# Reshaping a minibinder for aspartate 1-decarboxylase, swap by swap

The starting design was a 76-residue minibinder that rested four strands against aspartate 1-decarboxylase from Thermoproteaceae, covering parts of a helix, a loop and a strand. All structures and binding effects described here are model predictions, and experiments might show something different.

Target sequence: MPVLLRAKAHGLVVTGKNLHYEGSLTLGRDIIEAAGFYPLEKVEVYNVTNGARFTTYVIPGRPGEVVLNGAAARLGEVGDVIIVAAYECVANPASHIATIAIFEGNKLKEVRKISLSDMY

Starting binder sequence: DLLAYRFPKVGDGYTPKKYAGSSDPDMPEEDYRIKSLDPNKLYTLDEILAALKKQFPDYTYEVVKAEDKVMVYAEK

Here is the predicted structure of the unmutated complex.
């Protein structure tokens, strides 16, 4: 079974860093709900500003928060733009639909759904 | 201060049941929950916005519709 994109959040802006906290990514509960993530979900983080890429898990925070915790704090700065992506094992790729959430100012602006048929 | 809401779409309406938050760490949930709506009923988006604007009149509202939900942001 291939591992396919399930959900992706574009355009999130880092609002804080906490080097001395457990390694994780704090996302405001509003961001989690808007993007279709789950607390404790494994995510890939792509820092558009500096090119860093890392894996972590999501914990809920207050609306609009994007906080790099633990070792992740070394991989970005406040104001950096990041992408957060979640993947899943898919039994039926032909029917798979991924969700793309576009953010501005850490508020949802648009949700797109994409499928394999959109690629062909 | 930012208030954020997610209203899941159910059929032709939206449920006002939870998925609310405040950027103010001292604001308890009962203060930003929509008090005039029954969480077990479905409402139109216009009904939800009217209730929010009545309860929080000094906020600026932004509404983002998606296929399965609507997000509402209120800032002042």
């Amino acid at each position: 079974m291939p591992v396919l994109l399930r959900a992706k959040a574009h355009g999130l802006v880092v609002t804080g860093k906490n080097l001395h906290y457990e390694g994780s990514l704090t996302l405001g509960r509003d961001i989690i709900e808007a993007a279709g993530f789950y607390p404790l979900e494994k995510v890939e983080v792509y820092n558009v500003t500096n090119g860093a890429r890392f894996t972590t898990y999501v914990i809920p925070g207050r609306p609009g928060e994007v906080v790099l915790n633990g070792a992740a704090a070394r991989l970005g700065e406040v104001g950096d733009v990041i992408i957060v992506a979640a993947y899943e094992c898919v039994a039926n790729p032909a029917s798979h639909i991924a969700t793309i959430a576009i953010f501005e100012g850490n508020k949802l602006k648009e949700v797109r759904k994409i499928s394999l048929s959109d690629m062909y | 201060d930012l208030l954020a809401y997610r209203f899941p779409k159910v059929g032709d309406g939206y449920t006002p049941k939870k998925y609310a938050g405040s950027s103010d760490p001292d604001m308890p949930e009962e203060d930003y929950r929509i008090k005039s709506l029954d969480p077990n009923k479905l409402y139109t988006l216009d009904e939800i916005l009217a209730a929010l604007k009545k309860q929080f009149p000094d906020y600026t509202y932004e509404v983002v519709k998606a296929e399965d939900k609507v997000m509402v942001y209120a800032e002042k």

Along the target's strand, binder residues V64, A66 and Y73 covered L108, V111 and two lysines, K107 and K109, while E62 and E75 supplied salt bridges. The target's helix presented R29, D30, E33 and A34 to the binder's A4, R6, Y19, K69 and M71. At the target's loop, P63 met binder L2 and A4, and R62 lay against binder P25.

## Candidate 1: E62Y/E75W

Two binder glutamates were swapped for aromatic residues. E62, on strand 3, had formed salt bridges with target K107 and K109, and E75, on strand 4, had paired with K107.

The candidate was predicted to bind far worse than the starting design, and it could not be placed reliably on the target. Removing the negative charges facing the lysines was a likely cause, although the added bulk may also have mattered.

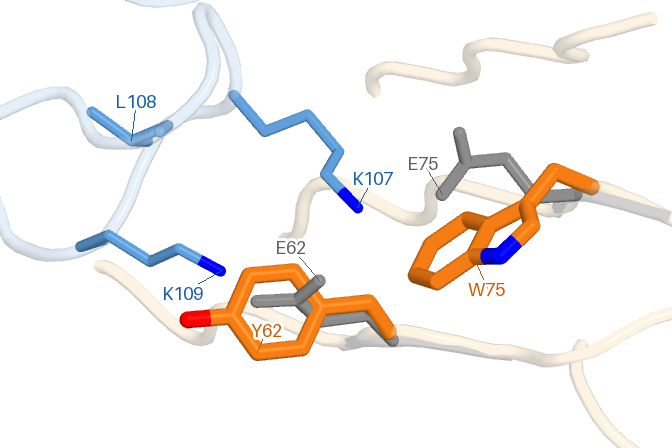
E62Y/E75W laid onto the earlier design's pose near target K107, L108 and K109, with old side chains in gray, new ones in orange and target residues in blue. Only one of the repeated predictions is pictured each time, with dashes for its possible hydrogen bonds; a bond that most other predictions lack is treated as absent in the text.

## Candidate 2: E62S

Here binder E62 alone was changed, putting a small, neutral serine in place of the partner of target K107 and K109.

This swap was predicted to be strongly deleterious, and the binding pose was uncertain. Serine has neither the charge nor the reach to bridge two lysines, which suggests that those salt bridges helped hold the binder in position.

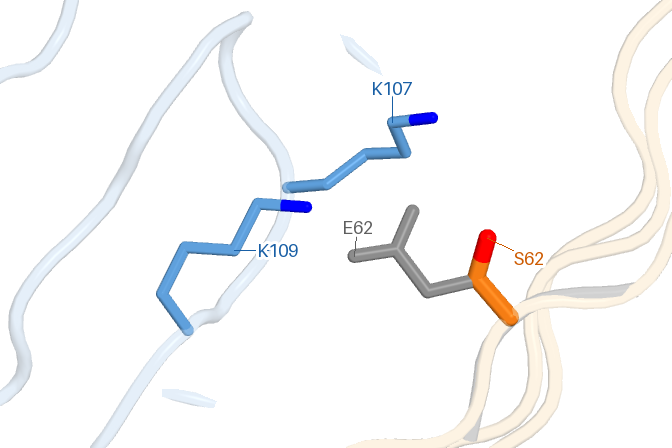
E62S overlaid on the earlier design's pose, beside target K107 and K109.

## Candidate 3: P25D

Binder P25, a loop residue resting against target R62, became aspartate.

Predicted binding fell sharply, and no dependable pose emerged, so the starting design stayed in place. An aspartate can pair with an arginine, but only if the backbone presents it suitably. Proline restricts backbone motion, and losing it may have loosened the loop.

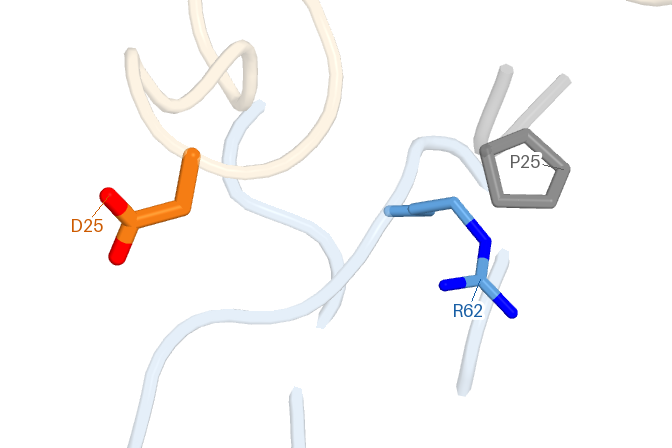
P25D placed on the earlier design's pose, next to target R62.

## Candidate 4: K69F

On binder strand 4, K69 had touched target A34 and hydrogen-bonded to its backbone. Phenylalanine took its place.

The swap was predicted to be beneficial, making this the best design so far. F69 gave up the hydrogen bond but stayed against A34 and also reached target L108 and V111. The ring probably suited this nonpolar patch between helix and strand better than a charged lysine did. Binder R6 also gained a hydrogen bond to the backbone of target E33.

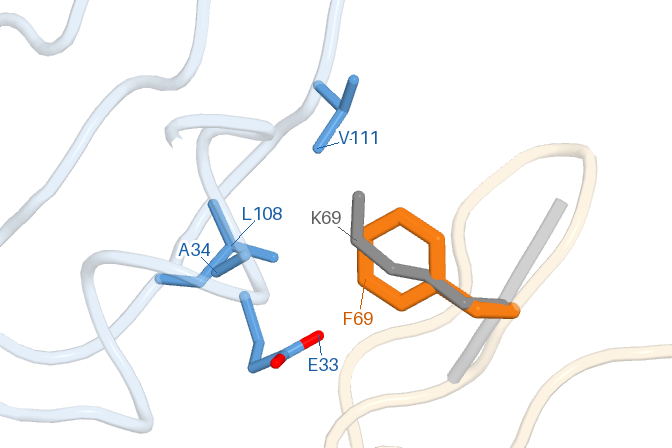
K69F among target E33, A34, L108 and V111.

## Candidate 5: G13K/D31E

With F69 in place, binder G13 became lysine and D31 became glutamate. Both sat in loops and had no lasting contact with the target.

The pair was predicted to bind better, and both swaps were carried forward with K69F. Neither new residue engaged the target steadily, so the contacts do not explain the gain. A change in loop shape or overall charge is possible, but neither swap can be credited alone.

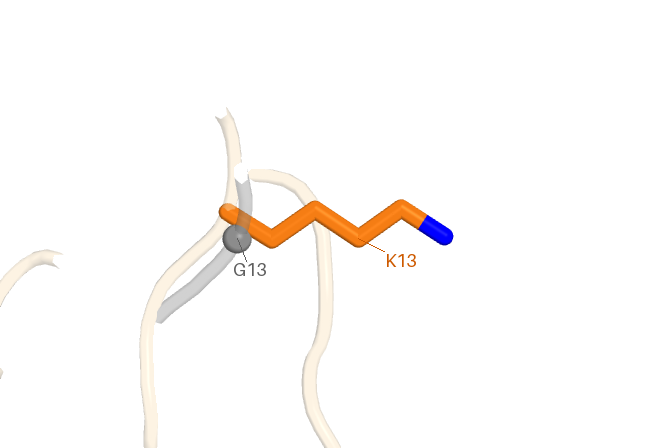
The G13K site, with no target residue close enough to draw.

## Candidate 6: L2W/S23D

Binder L2, on strand 1 against target P63, was enlarged to tryptophan. Binder S23, a loop residue that only grazed target R62 and P63, became aspartate.

Compared with the best design so far, this candidate was predicted to bind far worse. Yet W2 spread over target P63, G64 and K107, and D23 made a backbone hydrogen bond to R62. The added contacts leave the loss unexplained, though fitting a large ring or a new charge may have carried a cost of its own.

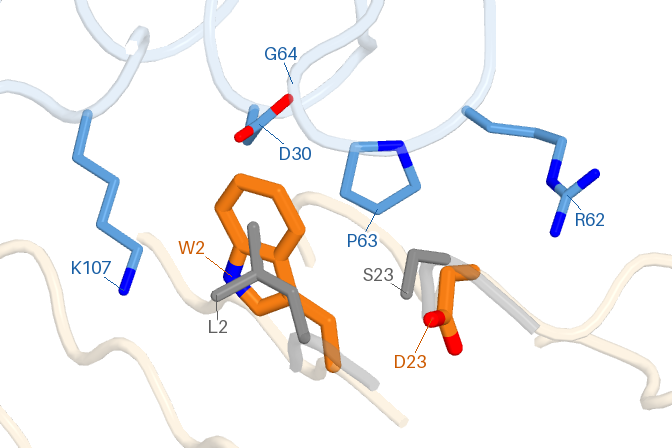
L2W/S23D with target D30, R62, P63, G64 and K107.

## Candidate 7: R33K

The binder's R33, a loop residue without a steady target partner, was swapped for lysine, preserving its positive charge.

The change was predicted to be deleterious. K33 had no steady partner either, so the interface offered no explanation. Arginine may have supported the binder's own loop through hydrogen bonds that lysine could not reproduce.

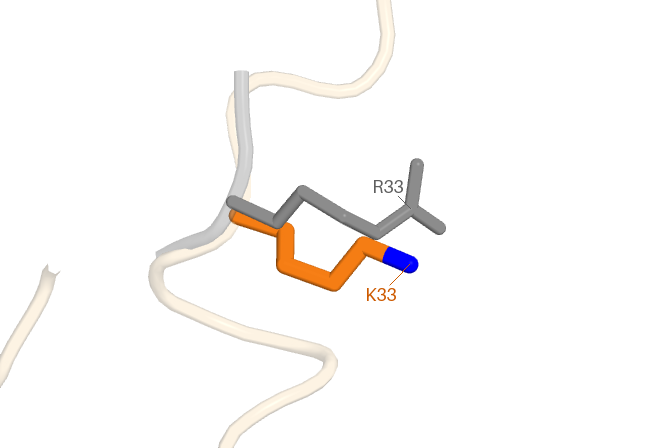
R33K on the binder, with no target residue within drawing range.

## Candidate 8: E75A

Trimming binder E75 to alanine removed the strand 4 carboxylate that had paired with target K107.

The resulting design was predicted to bind worse. A75 made no persistent target contact. Across the interface, binder Y19 lost its hold on target R29, D30 and E33, while binder A20 settled against D30. The salt bridge may therefore have helped set the angle of the whole binder, besides attracting the lysine.

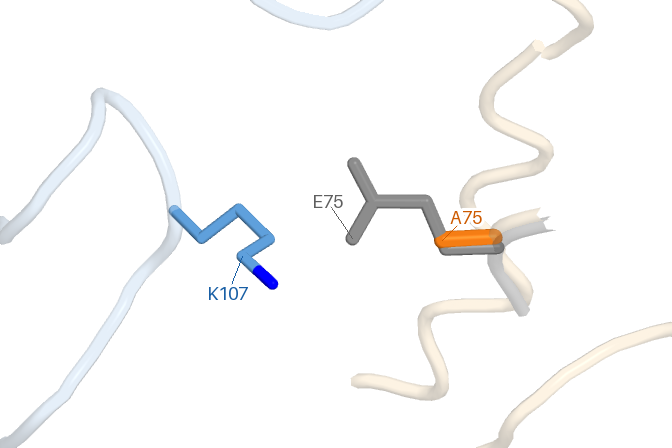
E75A opposite target K107.

## Candidate 9: S22N/E62L

Binder S22, on strand 2 at the fringe of target R62 and P63, became asparagine. Alongside it, leucine replaced E62, the bridge to target K107 and K109.

Together the swaps were predicted to be deleterious. N22 stayed at the fringe, and L62 only brushed K107. Binder L2 gained contact with K107 and binder D68 paired with target K113, but Y19 slipped off target R29 and D30. Given the result for E62S, the missing carboxylate was the likeliest cause, although S22N was not tested separately.

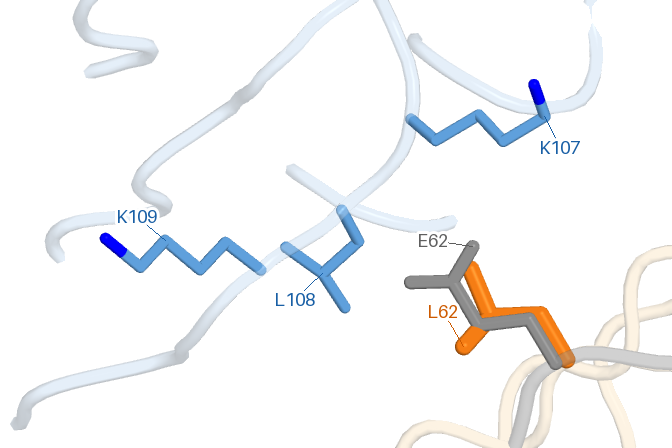
E62L beside target K107, L108 and K109.

## Candidate 10: T60K

Lysine replaced binder T60, a strand 3 residue that had no regular contact with the target.

The swap was predicted to be neutral and was not kept. K60 also stayed clear of the target, which probably explains why a longer, charged side chain made little difference.

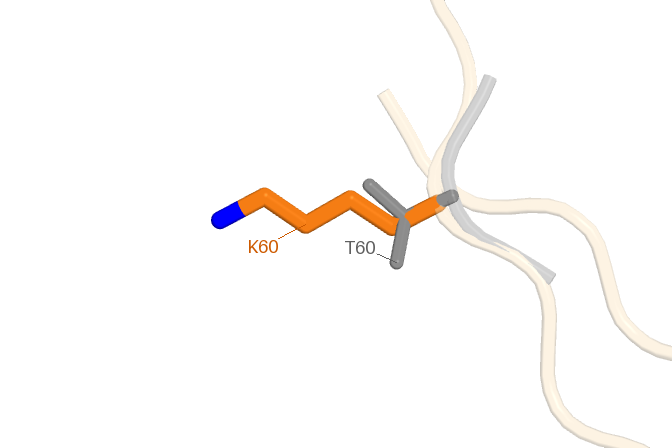
T60K, with no target residue near enough to show.

## Candidate 11: Y73F

Binder Y73, on strand 4, lay against target K107 and L108 and hydrogen-bonded to the L108 backbone. Swapping it for phenylalanine removed only the hydroxyl group.

The candidate was predicted to bind far worse. F73 still covered both residues, and binder L2 gained contact with K107, but the hydrogen bond was gone. That bond was probably an important anchor: a backbone polar group shielded from water is costly to leave without a partner.

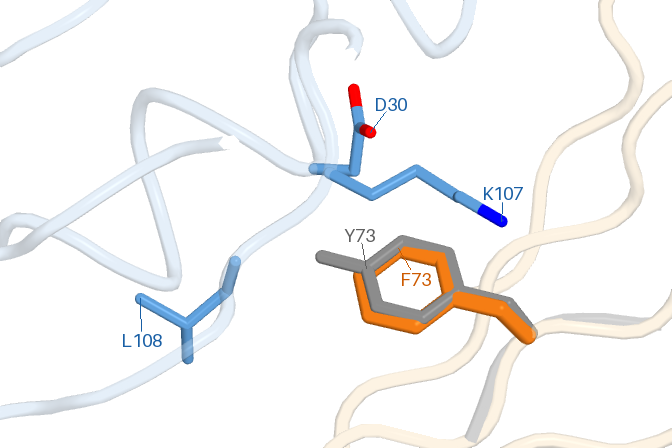
Y73F with target D30, K107 and L108.

## Candidate 12: Y19E/V64Y

Binder Y19, on strand 2 across target R29, D30 and E33, became glutamate. Binder V64, on strand 3 against target L108 and K109, became tyrosine.

The combination was predicted to be strongly deleterious. E19 kept only a glancing contact with E33. Y64 retained valine's partners, added target E110 and hydrogen-bonded to the V111 backbone, while binder S23 gained a backbone hydrogen bond to target R62. However, binder A66 left V111 and F69 left target A34. The larger residue at 64 may have propped the surfaces apart while the swap at 19 weakened the hold on the helix.

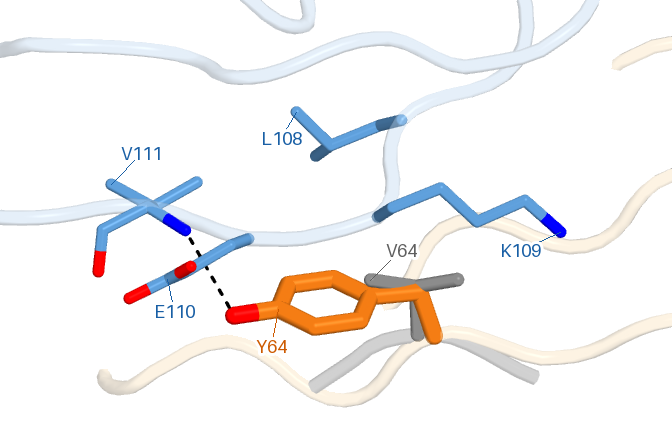
V64Y along target L108, K109, E110 and V111.

## Candidate 13: Y19Q

Binder Y19 was changed alone, with neutral glutamine replacing the ring that covered target R29, D30 and E33.

Predicted binding was worse. Q19 merely skimmed E33, and binder P25 lost contact with target R62. Since no charge was introduced, the loss points to the value of tyrosine's broad, flat surface against the helix.

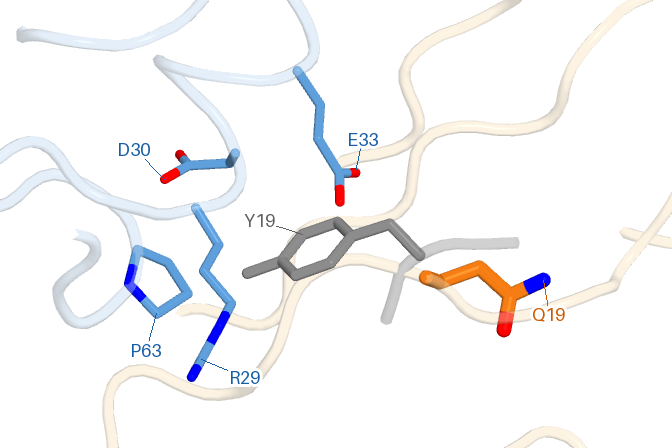
Y19Q near target R29, D30, E33 and P63.

## Candidate 14: V64W

Tryptophan replaced binder V64, the compact side chain seated on target L108 and K109.

This candidate was predicted to bind far worse than the best design so far. W64 kept both contacts and added a hydrogen bond to the L108 backbone, and binder R6 formed a salt bridge with target E33, so the contacts alone do not account for the drop. Taken with the candidate containing V64Y, the result suggests that this position had little room for a large ring.

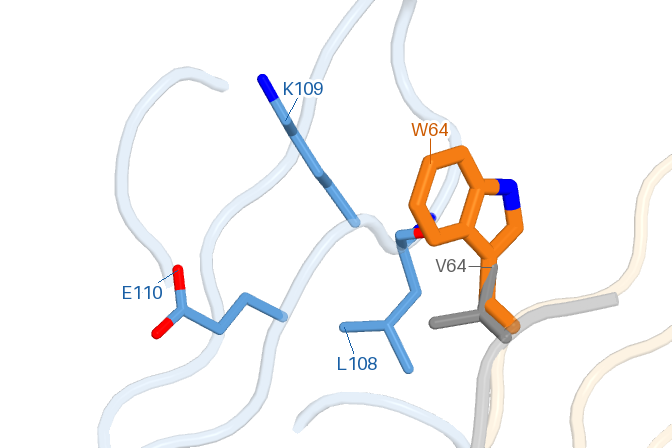
V64W against target L108, K109 and E110.

## Candidate 15: R6L

In the best design so far, binder R6 on strand 1 leaned on target E33 and hydrogen-bonded to its backbone. It was swapped for leucine.

The swap was predicted to be beneficial and joined K69F, G13K and D31E. L6 still touched E33, while binder K18 gained a salt bridge to that glutamate and a backbone hydrogen bond to target R29. Binder L2 also reached target K107. In exchange, Y19 lost E33, and M71 lost target A34 and L108. The shorter leucine may have preserved nonpolar contact while letting K18 approach as the charged partner.

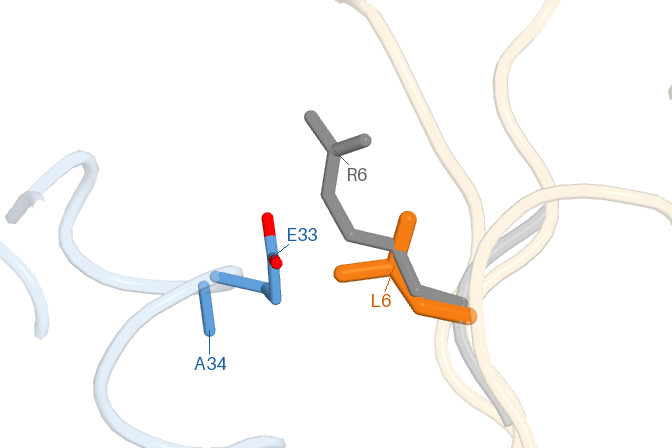
R6L beside target E33 and A34.

## Candidate 16: Y19E/T60K

In the design now carrying L6, binder Y19 rested on target R29 and D30, and binder T60 had no steady partner. They became glutamate and lysine, respectively.

The pair was predicted to bind worse. Neither new side chain held a target contact, and backbone hydrogen bonds were lost from binder K18 to target R29 and from binder S22 to target R62. Because T60K had earlier been predicted to be neutral, Y19E was the more likely cause.

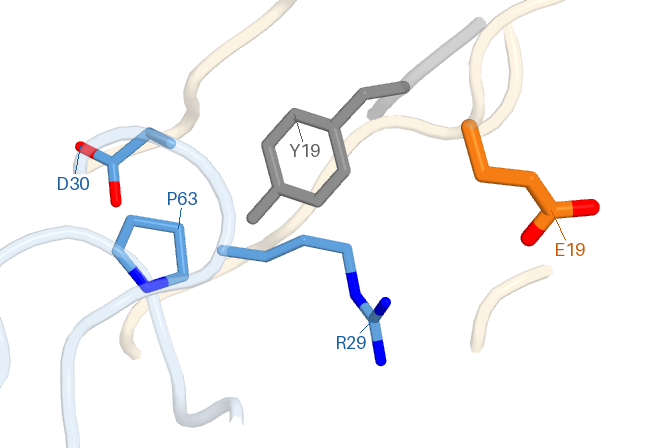
Y19E with target R29, D30 and P63.

## Candidate 17: Y19E

Glutamate replaced binder Y19 as a single swap, removing the ring from target R29 and D30.

On its own, too, the swap was predicted to be deleterious. E19 made only faint contact with target R29 and E33. Binder K18 lost both its hydrogen bond to R29 and its salt bridge to E33, and S22 lost its hydrogen bond to target R62. As with glutamine, the missing ring probably unsettled its neighbors, and the acidic D30 and E33 may also have repelled the new charge.

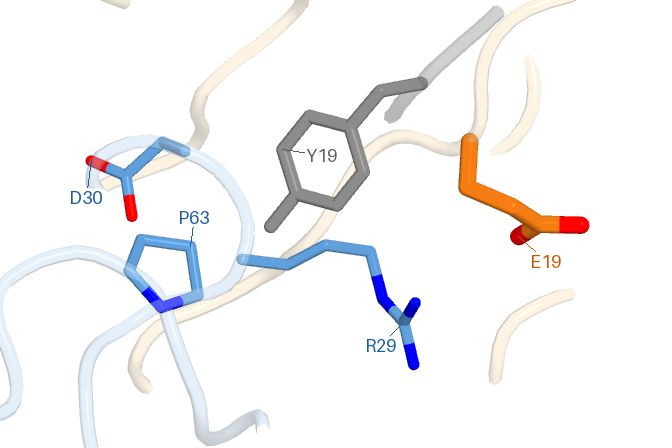
The single swap Y19E near target R29, D30 and P63.

## The final design

The best design overall was candidate 15, which carried R6L/G13K/D31E/K69F. It was predicted to bind far better than the starting design, and its interface was modelled with confidence.

Final binder sequence: DLLAYLFPKVGDKYTPKKYAGSSDPDMPEEEYRIKSLDPNKLYTLDEILAALKKQFPDYTYEVVKAEDFVMVYAEK

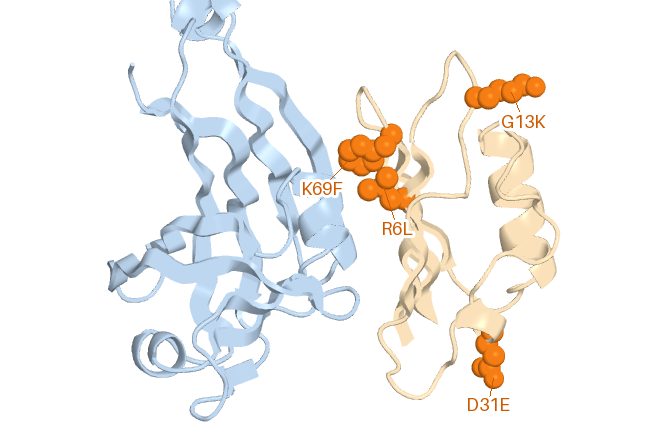
The whole final complex, with the target in pale blue, the binder in pale orange and the side chains that differ from the start as orange spheres.

## What this target wants from a binder

Along the target's strand, the predictions favor glutamates at binder positions 62 and 75, facing the K107 and K109 pair, and a tyrosine at 73 whose hydroxyl can reach the L108 backbone. They also favor a compact valine at 64 and a phenylalanine at 69 spanning the nonpolar patch of target A34, L108 and V111.

At the target's helix, the preferred arrangement is a tyrosine at binder position 19 over R29 and D30, with leucine at 6 and lysine at 18 sharing E33. At the target's loop, proline at binder position 25 is favored over aspartate beside R62. Away from the interface, the predictions support keeping binder K13 and E31 together, along with R33.

The changes to avoid, by these predictions, are removing the acids opposite the lysines, dropping the hydroxyl at 73, trading the ring at 19 for a flexible polar side chain, and putting a large aromatic at 64. Extra contacts alone were a poor guide, since several candidates gained them and were still predicted to bind far worse.